Reading a nanobody interface on a DinB family protein

A phenylalanine on a helix of the target, a DinB family protein from a Cellvibrionales bacterium, sits in a nest of the starting nanobody's side chains. Every structure and outcome here is a computed prediction, unchecked by experiment.

Target: MLQQNNCFLLKRFLTIIESLTDGQYLLDKQPLFNSSVGAHTRHVLDHYQAFIDGLPMGHINYDARARVSDVELNRTVAIEKINSIITCIAQIDNHDQALLVSVDVGMPENEDVVPQRSTVGRELTFLHGHLVHHEALVAFILRAQNVSLDVDNVGLAPSTVKHREAL

Starting nanobody: QVQLVETGGGLVQAGGSLRLSCAASGNISGIIAMGWFRQAPGKQRELVAAIVGRDNTEYADSVKGRFTISRDNTKGSVYLQMNSLKPEDTAVYYCAALDLRRSLPLLFYWGRGTQVTVSS

Here is the predicted structure of the unmutated complex.
Amino acid sequence: MLQQNNCFLLKRFLTIIESLTDGQYLLDKQPLFNSSVGAHTRHVLDHYQAFIDGLPMGHINYDARARVSDVELNRTVAIEKINSIITCIAQIDNHDQALLVSVDVGMPENEDVVPQRSTVGRELTFLHGHLVHHEALVAFILRAQNVSLDVDNVGLAPSTVKHREAL
Amino acid sequence: QVQLVETGGGLVQAGGSLRLSCAASGNISGIIAMGWFRQAPGKQRELVAAIVGRDNTEYADSVKGRFTISRDNTKGSVYLQMNSLKPEDTAVYYCAALDLRRSLPLLFYWGRGTQVTVSS
Repeated sequence: MLQQNNCFLLKRFLTIIESLTDGQYLLDKQPLFNSSVGAHTRHVLDHYQAFIDGLPMGHINYDARARVSDVELNRTVAIEKINSIITCIAQIDNHDQALLVSVDVGMPENEDVVPQRSTVGRELTFLHGHLVHHEALVAFILRAQNVSLDVDNVGLAPSTVKHREAL
Repeated sequence: QVQLVETGGGLVQAGGSLRLSCAASGNISGIIAMGWFRQAPGKQRELVAAIVGRDNTEYADSVKGRFTISRDNTKGSVYLQMNSLKPEDTAVYYCAALDLRRSLPLLFYWGRGTQVTVSS
């Protein structure tokens, strides 16, 4: 369930990224955001990658720097990464599995970070909301660029489409 | 169906302030992002400010520091406080809402707009 919901959102995000030109992906000027679609894509994918990397050890650190990648500046690399993440997330089947999550809550520099208890299911819920949040920002960025996206093949249920057309 | 109604527009002298309000009604449980766009005569509609979720806000460079978007968590209303207004801010201001839950991530709902005129 939760892994399927995350995969549906990731596939929708993938379709958006695939539909852009490299210029649209990289644009970080006017009118609104100082961040590009690429910057938001990297931010989302870093969180998913940190989750995936921490699963075997049972300890997630969303603030750890993952291996440097060109996701922000290279749309093709981003597409490959999204597909890799979808494959990994689709295999998750134990939502009750206990995890520790490292939390940076502004602790003093000399203080150890205290891990928080969580579960796979709780973190998938967080990642889902996090992806929705950044997908909304990407939607506003693209609308500000006057980019129109066709999402007919993005998770849209056929019965929903048929009901609207029959009316 | 989501309906958006803007209020608070009007005529104001340069340097003045206005506060726009946008009330959302209908099936609003899926609305995660709202924003303000504006359109001056003969120009393209441009994004002014957006708020995603409870309090994550973004602004166009041309209004940053002068405009503030905010949200009433209890009413689902969004506001745009506009300070230090300039003649260049003259436009019709539109409220927009985005519902990503259903399957159409870029489907925006729009209000009818409210006129803001800044005289020199």

Numbering is sequential along each chain and follows no antibody scheme. That phenylalanine is F140, met by the binder's A33, F37, L47, L98 and F108. Each mutant is made from, and compared with, the best design so far, called the reference. Mutated residues are always the binder's, and the residues they touch are the target's.

Q: In the binder's CDR3 loop, S103 grazes R12 and L104 rests on V151. Could you tell me whether S103Y/L104W is predicted to hurt the interaction?

A: No, it should help, and this mutant becomes the reference. The binder shifts. Y103 lies against F8, K11 and R12 and hydrogen-bonds to T15 and the K11 backbone, while W104 reaches T15, I16, L149 and R164. The larger rings probably help by covering more surface.

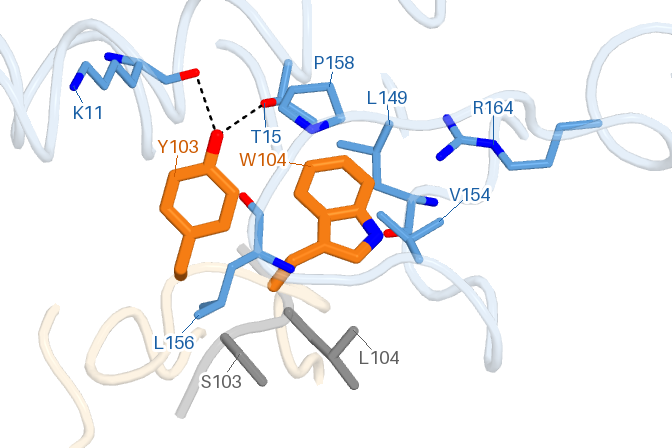
S103Y/L104W near target K11, T15, L149 and R164, with the old binder laid onto the new pose, old side chains gray, new ones orange and target residues blue. The close-ups each come from a single predicted structure, whose polar contacts are dashed; a bond that most other predictions lack is treated as absent in the text.

Q: F108, in CDR3, nestles against A139, F140 and R143. Is predicted binding worse or better with F108N?

A: Much worse, with no reliable placement for the binder. Small, polar asparagine presumably cannot replace a ring on this largely nonpolar patch.

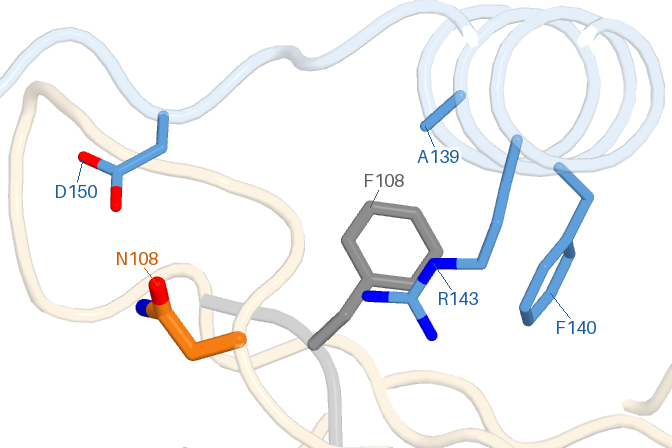
F108N beside target A139, F140 and R143.

Q: W104 spans T15, I16, L149 and R164. Does modelled binding survive W104V intact?

A: No, it weakens. The pose moves, valine only brushes F8 and R12, and binder Y103 leaves K11. Valine seems too short to bridge the same surface.

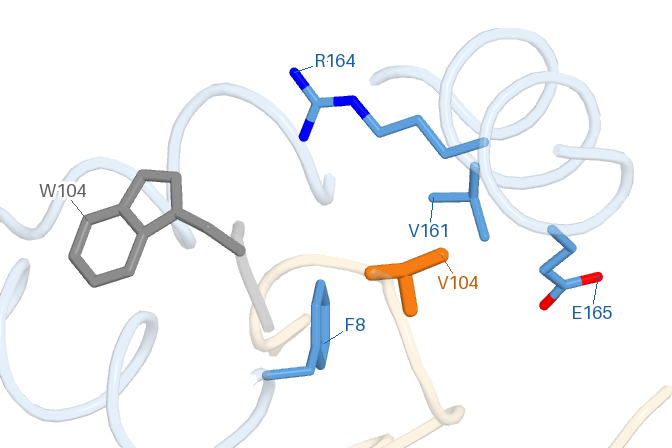
W104V near target F8, V161 and R164, with the old binder laid onto the new pose.

Q: L98, in CDR3, touches A136 and A139; Y103 lies along F8, K11, R12 and T15; F108 meets A139, F140 and R143. May I ask whether L98M/Y103S/F108Y reduces the predicted hold?

A: Yes, greatly, and no dependable pose emerges. Losing a ring at 103 or adding a hydroxyl at 108 could be costly, but the three mutations cannot be judged separately.

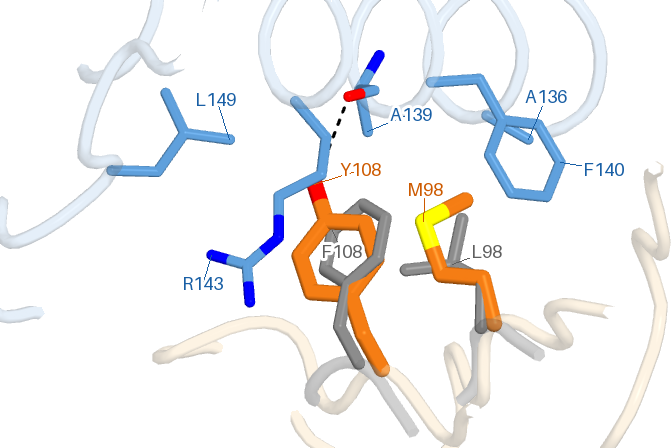
L98M/F108Y beside target A136, A139, F140 and R143.

Q: G35, in CDR1, skims F140, and V52, in CDR2, sits on H133 and A136. Is G35L/V52Y expected to hurt the interaction?

A: Yes, badly, leaving the binder's position uncertain. Both mutations add bulk close to the target helix, so crowding is plausible.

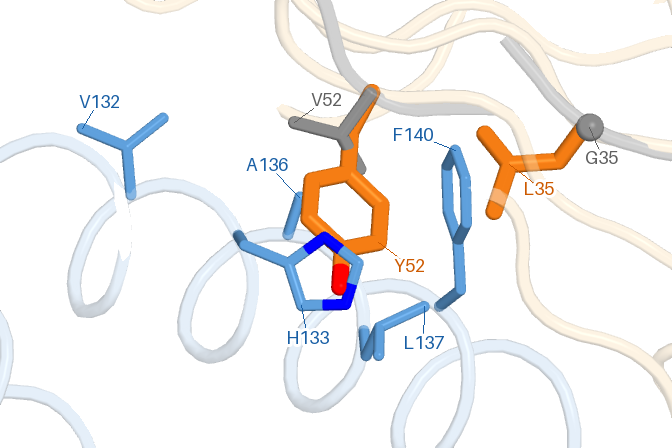
G35L/V52Y near target H133, A136 and F140, with the mutant laid onto the earlier pose.

Q: E58, in CDR2, touches F33 and L137. In CDR3, L100 leans on R12 and hydrogen-bonds to it through the backbone, and P105 touches D150. Is predicted binding worse or better with E58L/L100G/P105A?

A: Much better, and this is the new reference. L58 keeps the same hydrophobic neighbors, which should suit leucine more than glutamate. The pose shifts: G100 retains the backbone bond to R12 and A105 adds its own, although binder W104 leaves T15 and I16. Gaining glycine and shedding proline may let the loop settle, but no single mutation can take the credit.

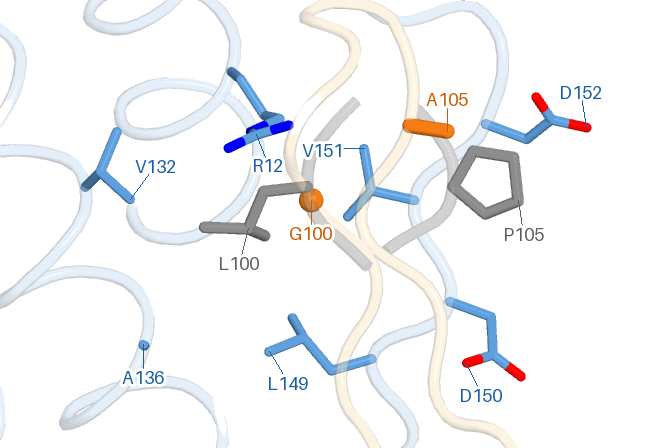
L100G/P105A near target R12, D150 and V151.

Q: I32, in CDR1, covers V132 and A136. L106, in CDR3, touches R12 and E135 and pairs backbones with V151. Does modelled binding survive I32V/L106V intact?

A: No, it weakens sharply. The backbone pairing persists, but V32 loses A136 and V106 loses E135. The shorter side chains probably leave gaps.

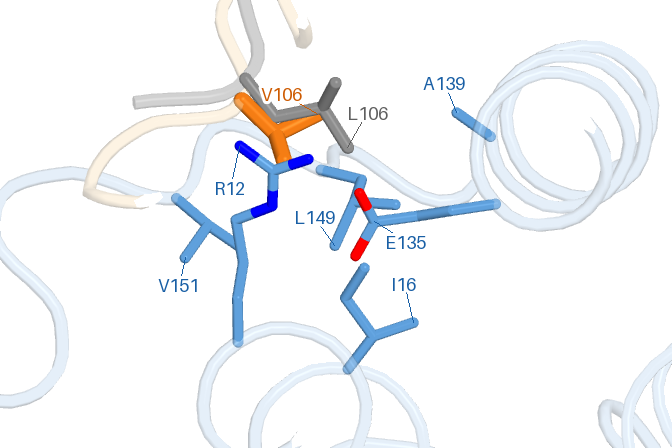
L106V near target R12, I16, E135 and V151.

Q: W104 now pairs backbones with N153 and V154, while L107, in CDR3, grazes D150 and V151. Does W104R/L107P reduce the predicted hold?

A: Yes, severely. R104 loses the pairing and merely brushes the target, and P107 makes no lasting contact. Losing the ring or adding rigid proline may pull CDR3 out of register with the target loop.

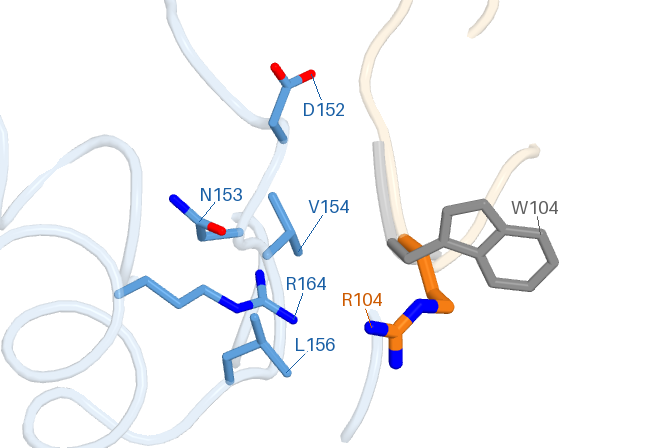
W104R near target D152, N153 and V154.

Q: R54, in CDR2, has no stable partner on the target. Is R54E predicted to hurt the interaction?

A: No, it probably stays about the same, and the reference stands. E54 also finds no partner, which likely explains why reversing the charge matters little.

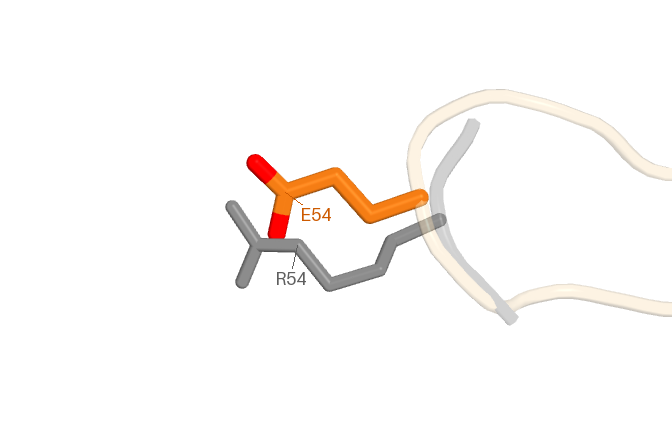
R54E, with no target residue close enough to draw.

Q: L107 lightly touches D150 and V151. Is predicted binding worse or better with L107R?

A: Better, and this mutant becomes the reference. R107 forms salt bridges with D150 and D152, and binder Y103 gains V154. A long, positive side chain appears to suit this acidic loop.

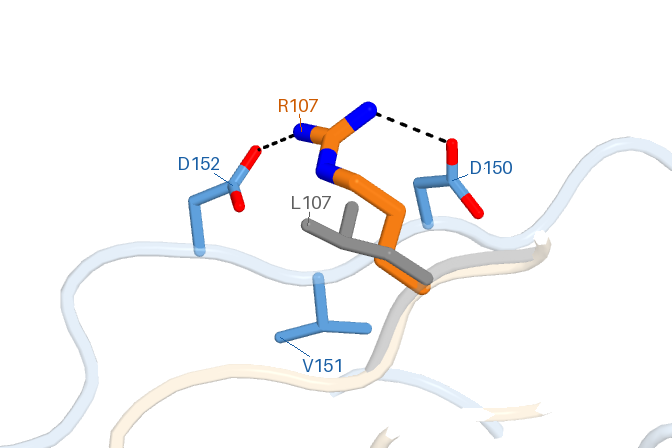
L107R beside target D150, V151 and D152.

Q: L58 rests on L137, R101 in CDR3 skims H128, and Y103 covers N5, F8, L9 and V154. Does modelled binding survive L58I/R101K/Y103H intact?

A: Yes, essentially intact, though the mutations are not kept. I58 and K101 behave like their predecessors. H103 keeps F8 and L9, reaches G155 and hydrogen-bonds to the V154 backbone, so a smaller ring seems able to do similar work.

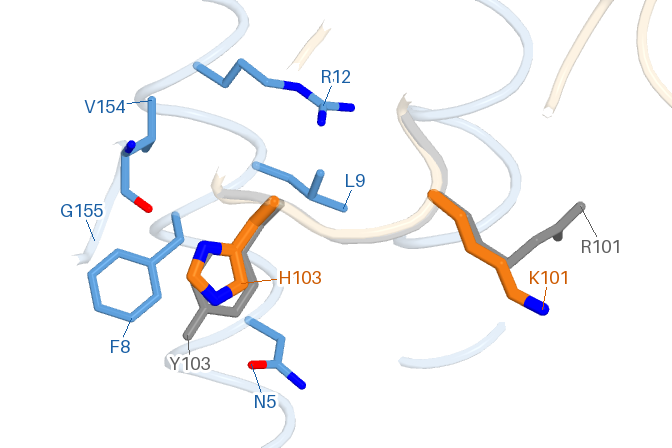
R101K/Y103H near target F8, L9, V154 and G155.

Q: L58 sits on L137, and R107 pairs with D150 and D152. Does L58E/R107I reduce the predicted hold?

A: Yes, the hold is reduced. I107 cannot form salt bridges and only grazes the aspartates, while E58 puts a charge against hydrophobic F33 and L137. Both may contribute.

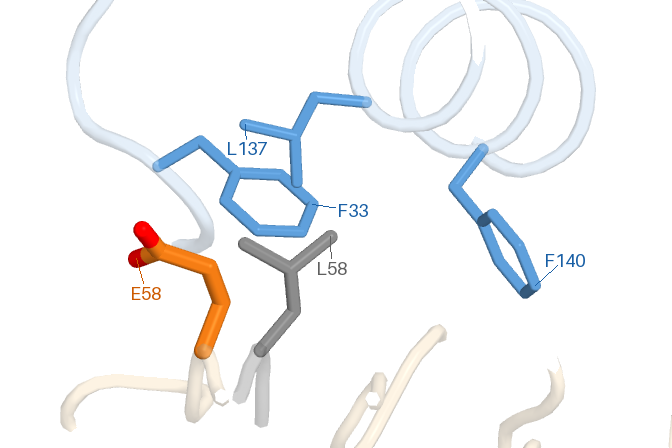
L58E beside target F33, L137 and F140.

Q: G35 skims F140; L106 touches R12, I16 and E135 and pairs with V151; F108 meets A139, F140 and R143, its backbone bonded to D150. Is G35I/L106I/F108Y expected to hurt the interaction?

A: Yes, greatly, and the binder cannot be placed with confidence. Added bulk or altered branching may fit poorly, but the responsible mutation is unknown.

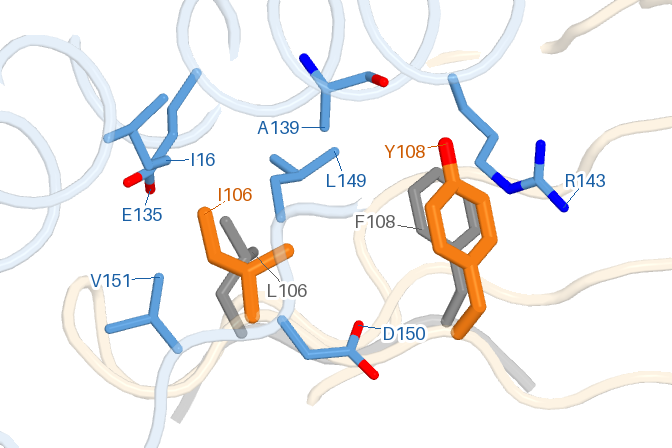
L106I/F108Y near target I16, E135, A139 and R143, with the mutant laid onto the earlier pose.

Q: I32 covers V132 and A136, A105 bonds to R12 through its backbone, and F108 meets A139, F140 and R143. Is predicted binding worse or better with I32W/A105V/F108M?

A: Worse. V105 keeps its bond, but W32 loses A136, M108 loses A139, and binder L98 leaves F140. Hydrophobic character without the matching shape seems insufficient.

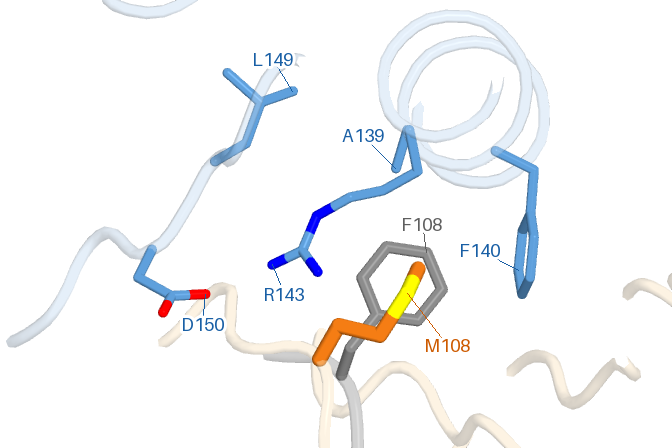
F108M beside target A139, F140 and R143.

Q: G35 lies close to F140, and L106 fits among R12, I16 and E135. Does modelled binding survive G35F/L106Y intact?

A: No, it weakens drastically, with no credible pose. Either ring may be too large for the space available.

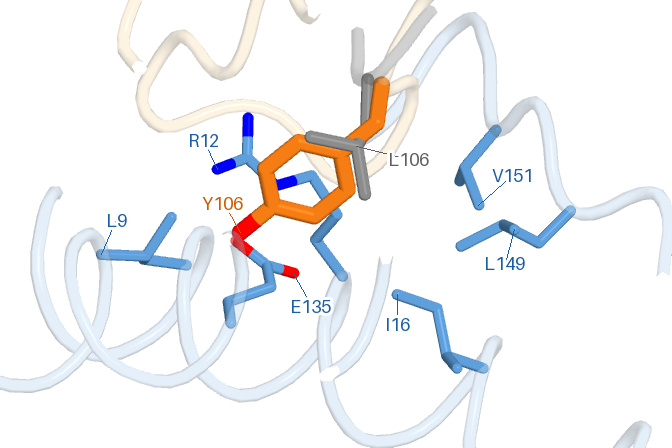
L106Y near target R12, I16 and E135, with the mutant laid onto the earlier pose.

Q: V52 touches H133, A136 and L137; L98 touches A136, A139 and F140; F108 meets A139, F140 and R143. Might I ask whether V52T/L98V/F108Y reduces the predicted hold?

A: Yes, by a wide margin. T52 loses A136, and V98 keeps only F140. Y108 hydrogen-bonds to the A139 backbone but gives up F140 and the bond to D150. The new bond apparently cannot repay the lost packing.

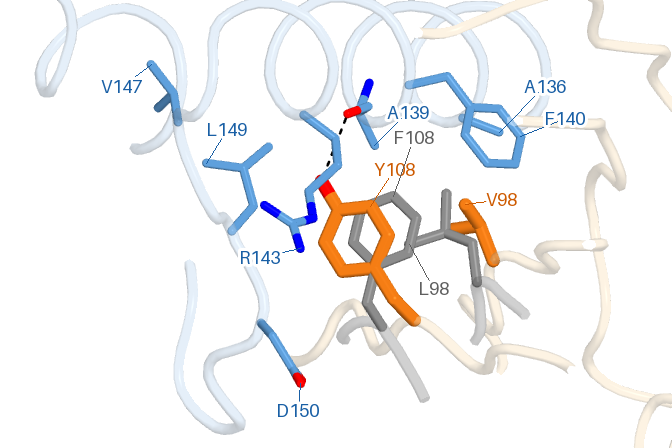
L98V/F108Y near target A136, A139, F140 and R143.

Q: L98 and F108 both press on A139 and F140. Is L98F/F108M predicted to hurt the interaction?

A: Yes, heavily, and no trustworthy pose results. The pair remains hydrophobic, so the position of the ring probably matters.

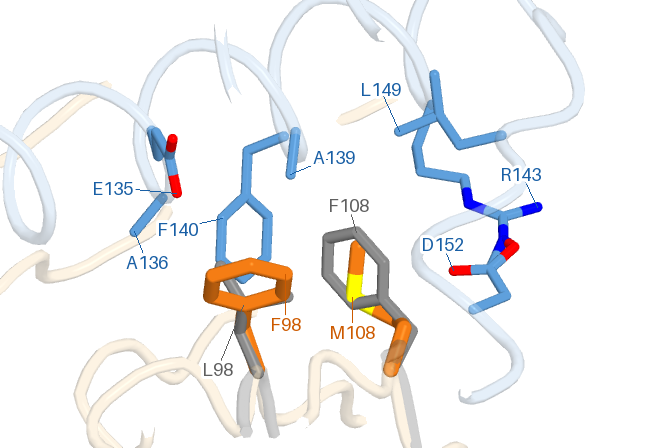
L98F/F108M near target A136, A139, F140 and R143.

Q: Y103 covers N5, F8, L9 and V154, and R107 pairs with D150 and D152. Is predicted binding worse or better with Y103R/R107K?

A: Worse. R103 makes only a backbone bond to R12, K107 finds no steady partner, and binder W104 and A105 lose their backbone bonds. Positive charge alone may not suffice at 107, though losing the ring at 103 could also unseat the loop.

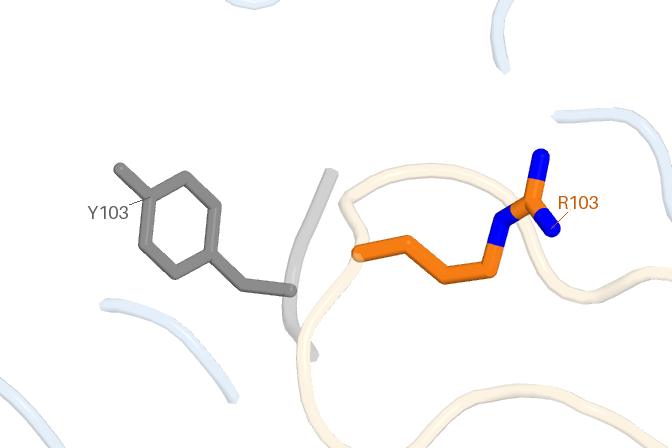
Y103R, with the old binder laid onto the new pose and no target residue close enough to draw.

The best design carries E58L/L100G/S103Y/L104W/P105A/L107R. It is predicted to bind far better than the start, with a confidently modelled interface.

Final nanobody: QVQLVETGGGLVQAGGSLRLSCAASGNISGIIAMGWFRQAPGKQRELVAAIVGRDNTLYADSVKGRFTISRDNTKGSVYLQMNSLKPEDTAVYYCAALDGRRYWALRFYWGRGTQVTVSS

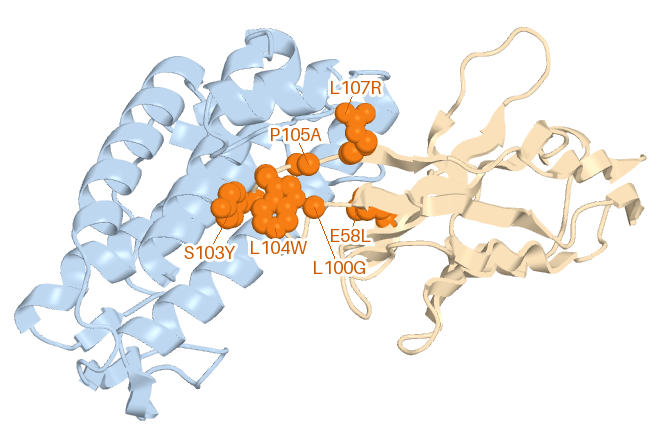
The whole final complex, with the target pale blue, the binder pale orange and side chains that differ from the start as orange spheres.

The predictions favor closely fitted hydrophobic side chains along the target helix from V132 to A144. Binder F108 and L98 meet A139 and F140, while I32, V52 and L58 cover the neighboring surface.

They also favor a CDR3 that links target R12 with the loop from D150 to V154. Binder G100, R102 and A105 bond to R12 through their backbones, and W104 and L106 pair with the loop's backbone. The preferred side chains are a ring at 103 against F8 and L9, tryptophan at 104, leucine at 106, and arginine at 107 facing the aspartates.

The clearest things to avoid, each tested alone, are asparagine at 108 and valine at 104. Bulk at 35, replacements at 32, 52, 98 or 106, and tyrosine or methionine at 108 also fare poorly in the predictions, although always alongside other mutations.